# Nanobody substitutions at a helix and loop of a RidA family protein

This site on an actinomycete RidA family protein poses a mixed chemical problem. A helix displays small alanines among long charged side chains, then runs into a loop containing glycine and proline, where much of the available hydrogen bonding is to backbone. A binder has to cover the nonpolar surface while accommodating the polar groups around it.

Target sequence: MTTDFSHPAGLLDQKDYWPVAVGTGSRVVTLAGQVGVSAAGAVEAADLAGQIHSALRNVATGVRGAGGDVHDIARLTFYVVGWTPDLAEVLFEGVARAQAGEGYPSPMPPLTLIGVQALWSPELLVEIEAIAVLD

Starting nanobody sequence: QVKLEESGGGLVQAGRSLRLSCAASEHLDSLAVIGWFRQAPGKERESVAVIIISSDSTSYADSVKGRFTISRDNAKKTLYLQMNSLKPEDTAVYYCAANKKNSNSPSSWGQGTQVTVSS

Computed backbone of the complex, before any changes:
């Protein structure tokens, strides 16, 4: 176990993610932003929840390829096209699929979500970056 | 780690219904999420339906919305998937999977149950 999550006193009590992670190890893994496509480049779902799950699965694949697993992720960043607070339920659906399917922790690692105007191509709805610490 | 065991799969004609069950070794309220996944031959495993335990919210893949219903019976420690209006495209091995609250353990998976929908 290389990542310790905590909720220091004085930070807002968010139920969905830890505000702080401390990774202990000699290697930092960074991933290019992952989108909801298959290894062959096909968009795996038309809807935001499906694309969030697909992108999180690709993050898991990348971390595993570097020798870790999702429990080594210290930081996530979500870029969502056209974000409004009304989409929060859809976000939670996509995250829940990844928690069940890929083993992402609940609550999630520290994360940021930012709404964006567009991603690389118009059918993409989300892009997710990750940082993990190994050893 | 929670043990999960699926049952209820089989061969069924298109348009008909089937109900899957998943027995858990622990009370479902100890989990963060629990749900159904499926894998057709030559395809990636995909999410079918999940429950977020804390909010009792349900989520469905677009391909099954309106036809499939996920539910649970806490007293029996059992998750269900009611599958109506089945299509040949629903043919797959169906898996139950769950993750615990505040855990860095891997997700727990059942062994899978085959569902085959004939035309």
């Amino acid at each position: 176990m290389t990542t310790d999550f905590s909720h220091p006193a004085g930070l807002l009590d968010q139920k969905d993610y830890w505000p702080v992670a401390v990774g202990t190890g000699s290697r930092v893994v960074t991933l290019a932003g992952q989108v909801g496509v298959s290894a062959a480049g096909a968009v795996e779902a038309a809807d935001l929840a499906g694309q969030i799950h697909s992108a999180l699965r690709n993050v898991a694949t990348g971390v595993r390829g570097a020798g870790g697993d999702v429990h080594d992720i210290a930081r996530l960043t979500f870029y969502v096209v056209g974000w409004t607070p009304d989409l929060a339920e859809v976000l939670f659906e996509g995250v829940a699929r990844a928690q069940a399917g890929e083993g992402y922790p609940s609550p999630m690692p520290p994360l940021t979500l930012i709404g964006v105007q567009a991603l690389w191509s118009p059918e993409l709805l989300v892009e997710i970056e990750a940082i993990a610490v190994l050893d | 780690q929670v043990k999960l065991e699926e049952s209820g799969g089989g061969l069924v004609q298109a348009g008909r219904s089937l109900r899957l069950s998943c027995a858990a070794s622990e009370h479902l309220d100890s989990l963060a999420v629990i749900g159904w996944f499926r894998q057709a031959p030559g395809k990636e495993r995909e999410s079918v339906a999940v429950i977020i335990i804390s909010s009792d919210s349900t989520s469905y893949a677009d391909s099954v919305k309106g036809r499939f219903t996920i539910s649970r019976d806490n007293a029996k420690k059992t998750l269900y998937l009611q599958m109506n209006s089945l299509k040949p495209e629903d043919t797959a091995v169906y898996y139950c999977a769950a993750n615990k609250k505040n855990s860095n353990s891997p997700s727990s998976w059942g062994q899978g149950t085959q569902v085959t929908v004939s035309s």

All structures and binding outcomes here are computed; none is measured. Numbering is sequential along each chain and follows no antibody scheme.

In the starting model, binder V33, F37, V50 and I52 lie against the target helix between F92 and G101, while binder S59 hydrogen-bonds to target E93 and R97. In CDR3, N99 and S107 bond to the target backbone where the helix ends, and N102 pairs its backbone with that of target S106.

## Design 1: S57I and N102Y

With S57I and N102Y, predicted binding is greatly weakened relative to the starting design. Beforehand, S57 in CDR2 has no stable partner, and N102 in CDR3 bonds to target S106 through its backbone. The variant cannot be placed reliably, so contacts do not explain the loss, and the pair is set aside.

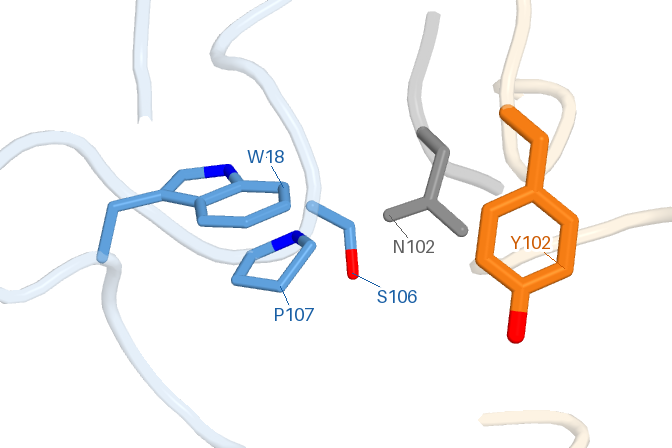
N102Y laid onto the earlier pose near target W18, S106 and P107, with the old side chain gray, the new one orange and target residues blue. Here and below, any dashes link polar atoms that lie close in one sampled model; the text follows the consensus of the predictions, so the two can differ.

## Design 2: N99V and N102Y

The predicted outcome of N99V with N102Y is a large loss of binding. Binder Y102 keeps the backbone bond and adds packing against target W18 and P107. Valine at 99 rests on target Q99 but cannot make asparagine's hydrogen bonds to the backbone of target Q99, G103 and Y104. Binder V33, V50 and S107 also lose contacts, suggesting a wider disturbance, and neither substitution is kept.

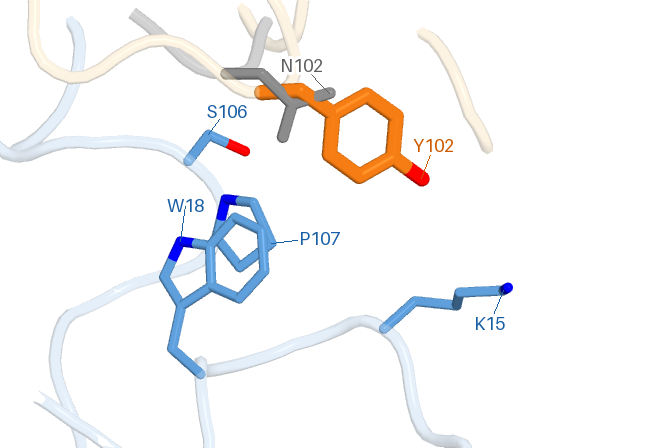
N102Y with target K15, W18, S106 and P107.

## Design 3: N99T and S105L

After N99T and S105L, the binder is expected to show much lower affinity than the start. The shorter threonine bonds to the backbone of target Q99 but no longer to G103 or Y104. Leucine at 105, like serine, only grazes target G103. The lost bonds are a plausible cause, although the two substitutions are not separated.

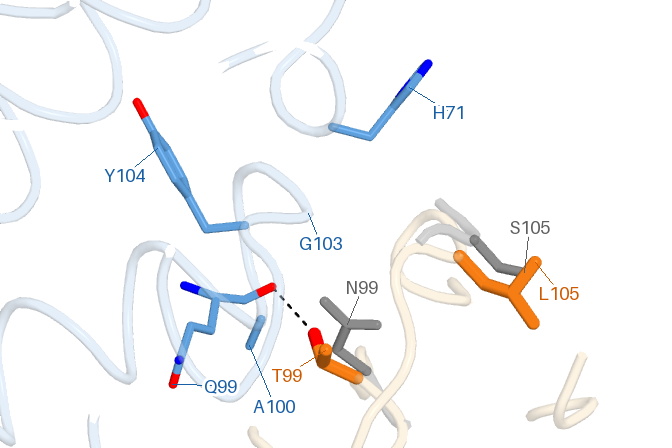
N99T and S105L with target H71, Q99, A100, G103 and Y104.

## Design 4: N104G

The model suggests that N104G leaves affinity far lower than before. In the start, this CDR3 asparagine lies against target M1 and H71. Glycine removes that side chain and loosens the backbone. Either could matter, but the variant has no dependable pose to tell them apart.

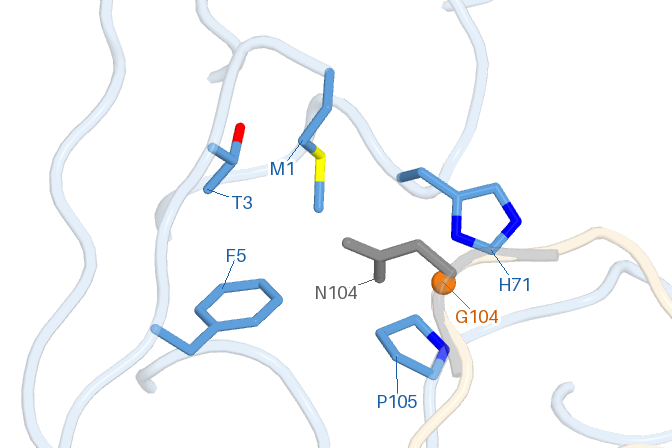
N104G laid onto the earlier pose, with target M1, F5, H71 and P105.

## Design 5: V33F

For V33F, the prediction is sharply weakened binding relative to the start, which remains the best design so far. V33 in CDR1 sits against target A96, Q99 and A100. Alanines let a partner come close to the helix, so a phenyl ring probably lacks room, though the variant's placement is too uncertain to confirm a clash.

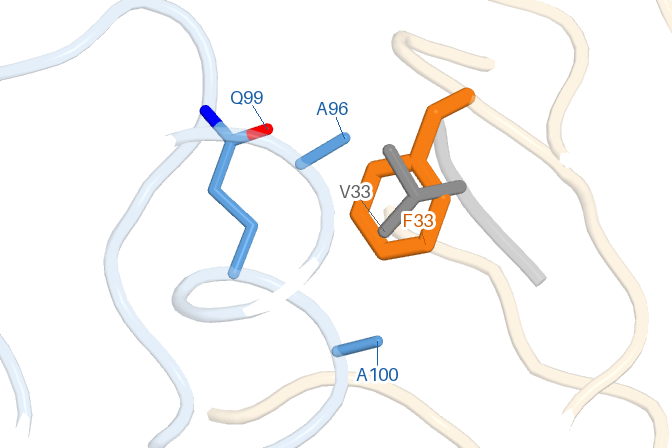
V33F with target A96, Q99 and A100.

## Design 6: P106G

The computed outcome of P106G is a gain in binding. Proline at this CDR3 position makes no lasting target contact, and glycine only brushes target G103, so direct contact explains little. Glycine permits backbone angles that proline forbids, which may help the loop settle around the end of the helix. P106G is carried forward.

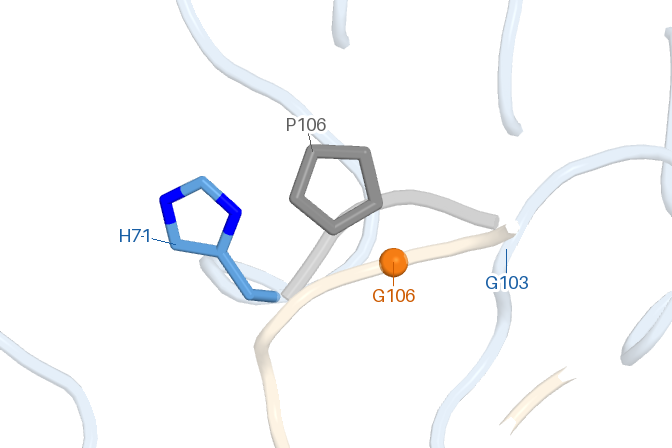
P106G with target H71 and G103.

## Design 7: G106N

After G106N, the binder is predicted to suffer a large loss in affinity relative to the best design so far. Glycine lies just within reach of target G103, whereas the asparagine variant finds no convincing pose. Since both proline and asparagine fare worse, the position may need glycine's small size or its backbone freedom. G106 stays.

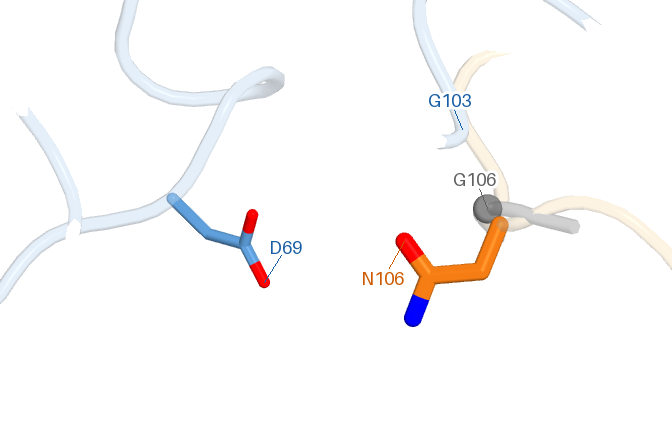
G106N with target D69 and G103.

## Design 8: S57I and N102Y with G106 present

The model suggests that S57I and N102Y now leave affinity higher than before. Binder I57 reaches target E89, which serine did not steadily touch. Binder Y102 retains the backbone bond to target S106 and lays its ring against W18 and P107, both natural partners for an aromatic side chain.

Both substitutions are kept, and their separate contributions are unknown. The same pair does badly in design 1, which differs only in having proline at 106. Their benefit therefore depends on that position, perhaps through the shape of CDR3.

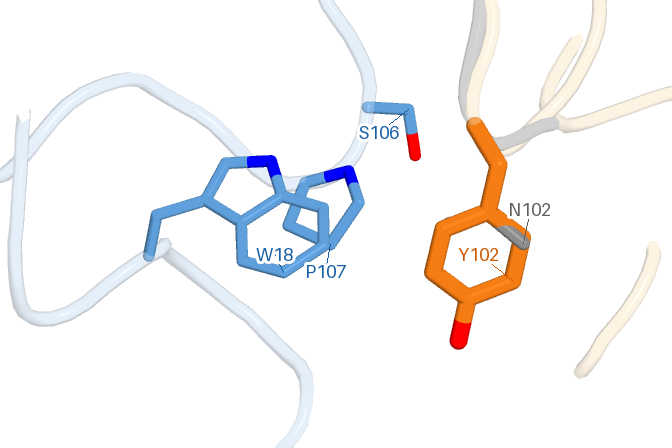
N102Y with target W18, S106 and P107.

## Design 9: S54D and D56G

With S54D and D56G, predicted binding is improved relative to the best design so far. Neither CDR2 position holds a target contact before or after, so the contacts offer no explanation. Moving the negative charge and introducing a glycine might favor a useful turn in the loop. Both are carried forward.

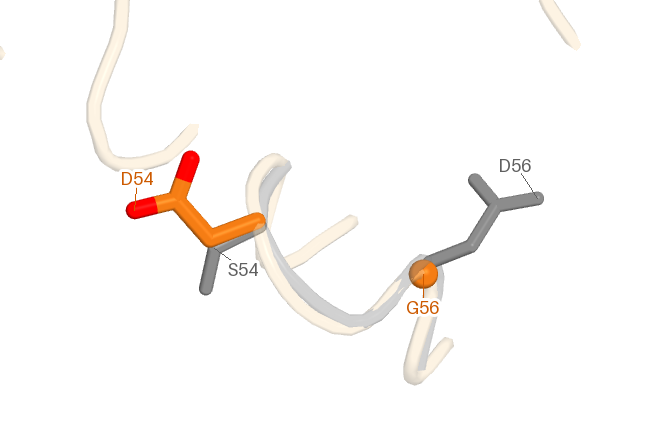
S54D and D56G, with no target residue close enough to be drawn.

## Design 10: V33Y

The modelled outcome of V33Y is a severe loss of binding. Valine's fit against target A96, Q99 and A100 gives way to a complex that cannot be reliably positioned. Tyrosine thus repeats the result of phenylalanine, supporting the inference that an aromatic ring is too large here.

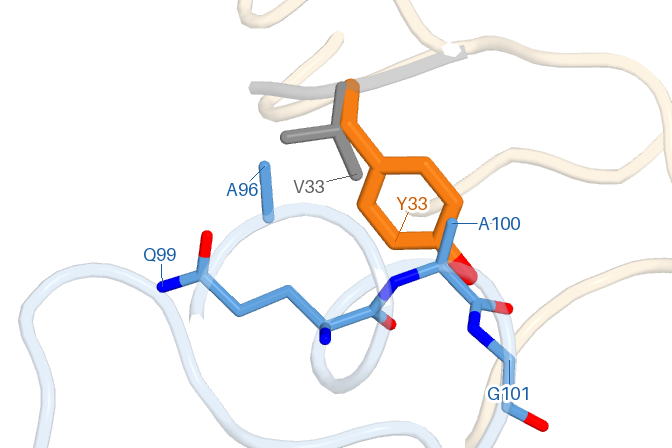
V33Y laid onto the earlier pose, with target A96, Q99, A100 and G101.

## Design 11: I57P and K101N

After I57P and K101N, the binder is expected to lose affinity relative to the best design so far. In CDR3, N101 hydrogen-bonds to target S106, which lysine only skimmed, and binder V50 gains contact with target A96. Proline at 57, however, gives up the packing on target E89 and restricts the CDR2 backbone. That cost may outweigh the new contacts, but neither substitution is tested alone, and neither is kept.

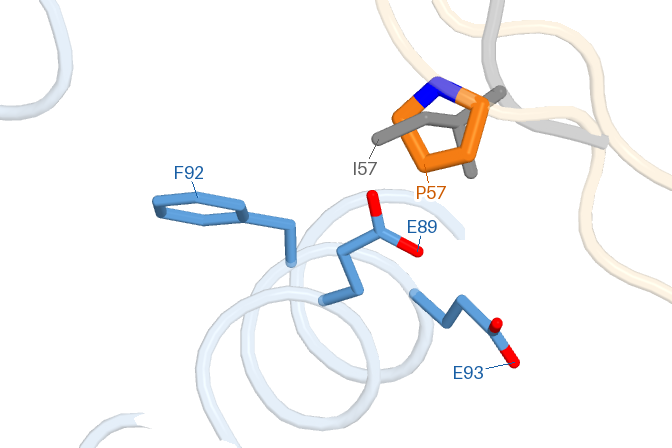
I57P with target E89, F92 and E93.

## Design 12: A32N and N99W

The model suggests that A32N and N99W leave affinity far lower than before. A32 in CDR1 has only a marginal contact with target S106, while binder N99 bonds to the backbone of target Q99 and Y104. Tryptophan may be too bulky for the end of the helix. With no trustworthy pose and a second substitution present, that remains conjecture.

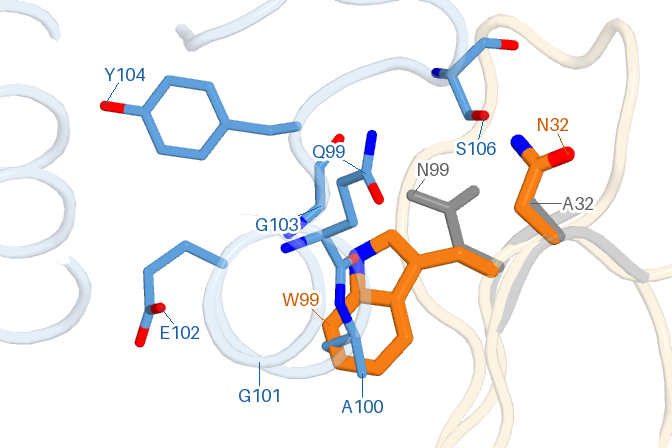
N99W and A32N laid onto the earlier pose, with target Q99 through Y104 and S106.

## Design 13: V33T

For V33T, computed binding is greatly weakened relative to the best design so far. Threonine is close to valine in shape and still touches target A96 and Q99, but a backbone hydrogen bond replaces the packing on A100. Binder N99 also gains contact with target Q99. The new bond probably fails to repay the cost of taking a hydroxyl out of water, so position 33 appears to need nonpolar character as well as modest size.

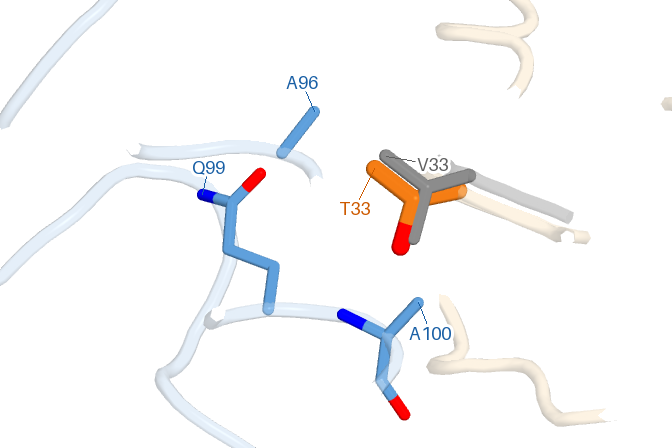
V33T with target A96, Q99 and A100.

## Design 14: N99L

The predicted outcome of N99L is no real change in binding. Leucine trades asparagine's bonds to the target backbone for packing against Q99, G103, P105 and S106. Binder S107 likewise loses its bonds to target Q99 and G103 while gaining packing on A100. Nonpolar contact can apparently compensate for hydrogen bonding here, so lost bonds alone may not explain designs 2 and 3. N99 is retained.

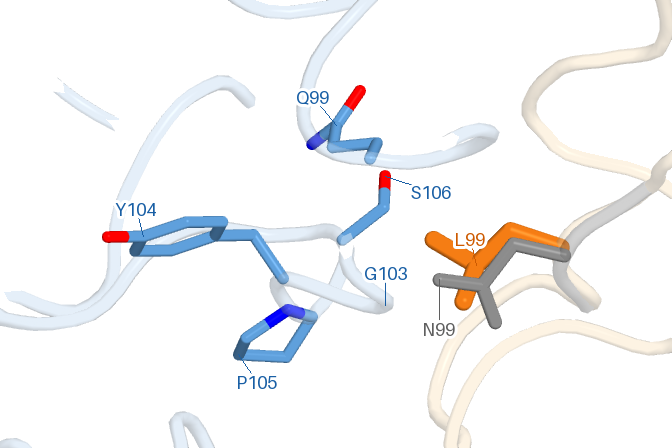
N99L with target Q99, G103, Y104, P105 and S106.

## Design 15: V50I and S59N

After V50I and S59N, the binder is predicted to show a steep loss in affinity. In CDR2, V50 rests on target R97, but the larger isoleucine makes only glancing contact with A96 and R97. Binder N59 keeps serine's bond to target R97 and still touches E93, but no longer hydrogen-bonds to it. The backbone bond from binder Y60 to target R97 also disappears.

Binder N104 gains contacts with target H71 and P105, evidently without making up the difference. Together the substitutions seem to loosen the fit around target R97, and both are dropped.

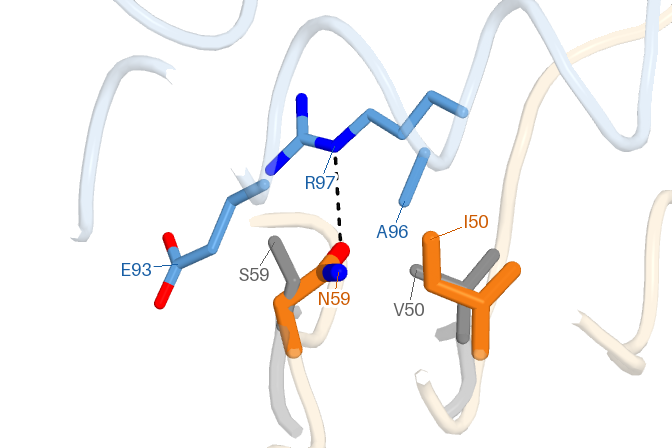
S59N and V50I with target E93, A96 and R97.

## Design 16: I57F and A97M

The model suggests that I57F and A97M leave affinity much lower than before. Binder I57 lies against target E89, and binder A97, at the base of CDR3, just reaches target A100. Both replacements add bulk facing the helix and could crowd it, but the variant's pose is too uncertain to implicate either.

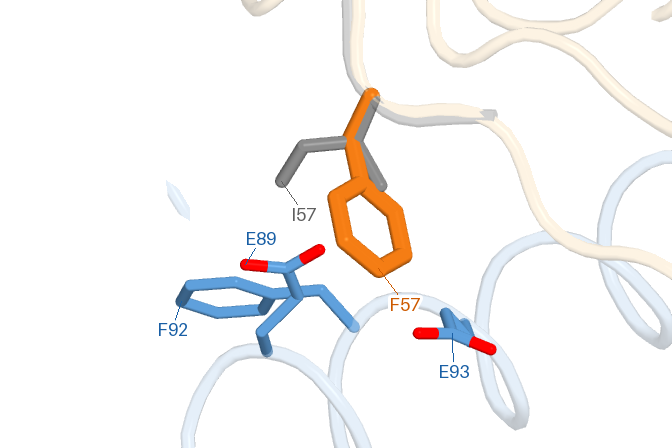
I57F laid onto the earlier pose, with target E89, F92 and E93.

## Design 17: V33Y and S107Y

With V33Y and S107Y, predicted binding is far weaker than in the best design so far. No reliable pose emerges. The pair replaces both the valine that fits the helix and the CDR3 serine that bonds to the backbone of target Q99, A100 and G103. Because V33Y alone is already very damaging, this says little about S107Y.

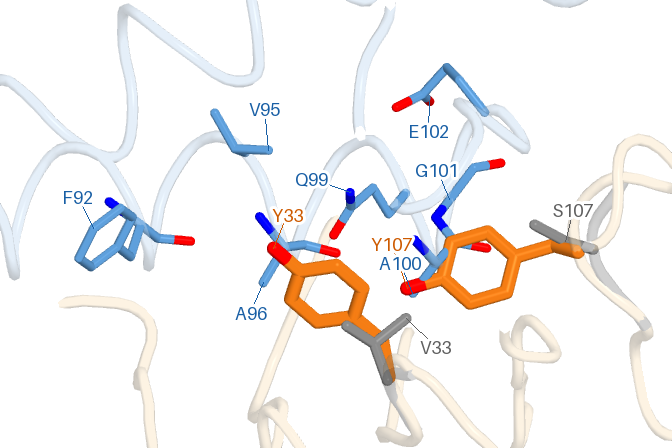
V33Y and S107Y laid onto the earlier pose, with target F92, A96, Q99, A100 and G101.

## Design 18: N99Q and Y102N

The expected outcome of N99Q with Y102N is essentially unchanged binding. The binder's new glutamine leans on target Q99 and bonds to the backbone of G103 and Y104. Binder N102 keeps the backbone bond to target S106 but gives up the ring contacts with W18 and P107.

Elsewhere, binder S103 gains a backbone bond to target S106, and binder N104 engages target F5 and H71. Binder V33 loses contact with target A100, and binder S107 its bond to target Q99. Gains and losses appear to balance, and the pair is not adopted.

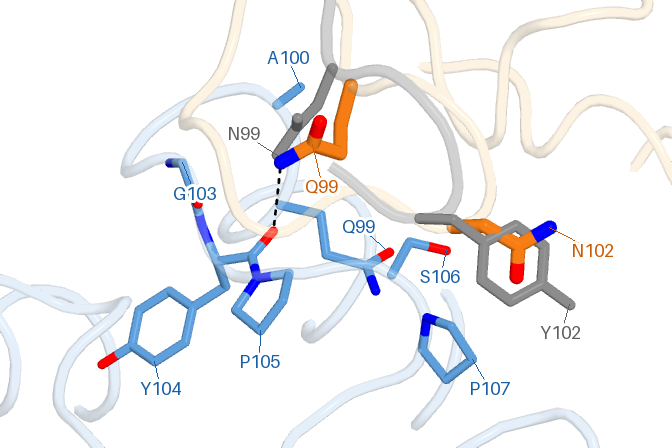
N99Q and Y102N with target Q99, G103, Y104, S106 and P107.

## The design with S54D, D56G, S57I, N102Y and P106G

Design 9 is the best overall. It is predicted to bind far better than the start, and its interface is modelled with confidence.

Final sequence: QVKLEESGGGLVQAGRSLRLSCAASEHLDSLAVIGWFRQAPGKERESVAVIIIDSGITSYADSVKGRFTISRDNAKKTLYLQMNSLKPEDTAVYYCAANKKYSNSGSSWGQGTQVTVSS

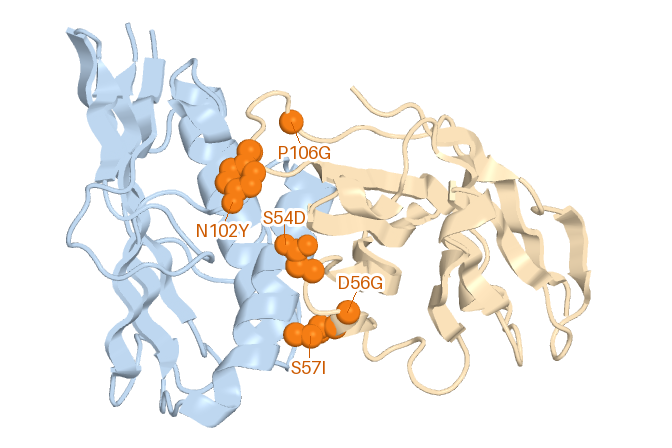
The whole final complex, with the target pale blue, the binder pale orange and the side chains that differ from the start as orange spheres.

## What this target wants from a binder

Along the helix, the predictions favor a close fit by modest side chains. The clearest case is binder position 33, facing target A96, Q99 and A100, where nonpolar valine does far better than aromatic rings or polar threonine. Binder V50 and S59 are best kept together around target E93 and R97, with binder I52 against target F92 and A96, and binder I57 against target E89. Framework residues also contribute, including F37 and W109 at target G101 and a salt bridge from binder E44 to target R57, but these are untested.

Where the helix meets the loop, the favored design bonds to target backbone through binder N99 and S107. Leucine also serves at 99, as does glutamine alongside Y102N. Designs with β-branched residues or tryptophan there fare badly, though each carries a second substitution. Binder Y102 covers target W18 and P107, but its backbone bond to S106 is the more constant feature.

Loop shape seems to matter as well. The predictions favor glycine at binder 106 and the D54 and G56 pair in CDR2, yet disfavor glycine at 104 in the starting design. They argue against adding bulk next to the helix's alanines, or counting a new hydrogen bond as a gain in itself. They also favor revisiting a rejected pair after a loop changes, since I57 and Y102 hurt with P106 and help with G106.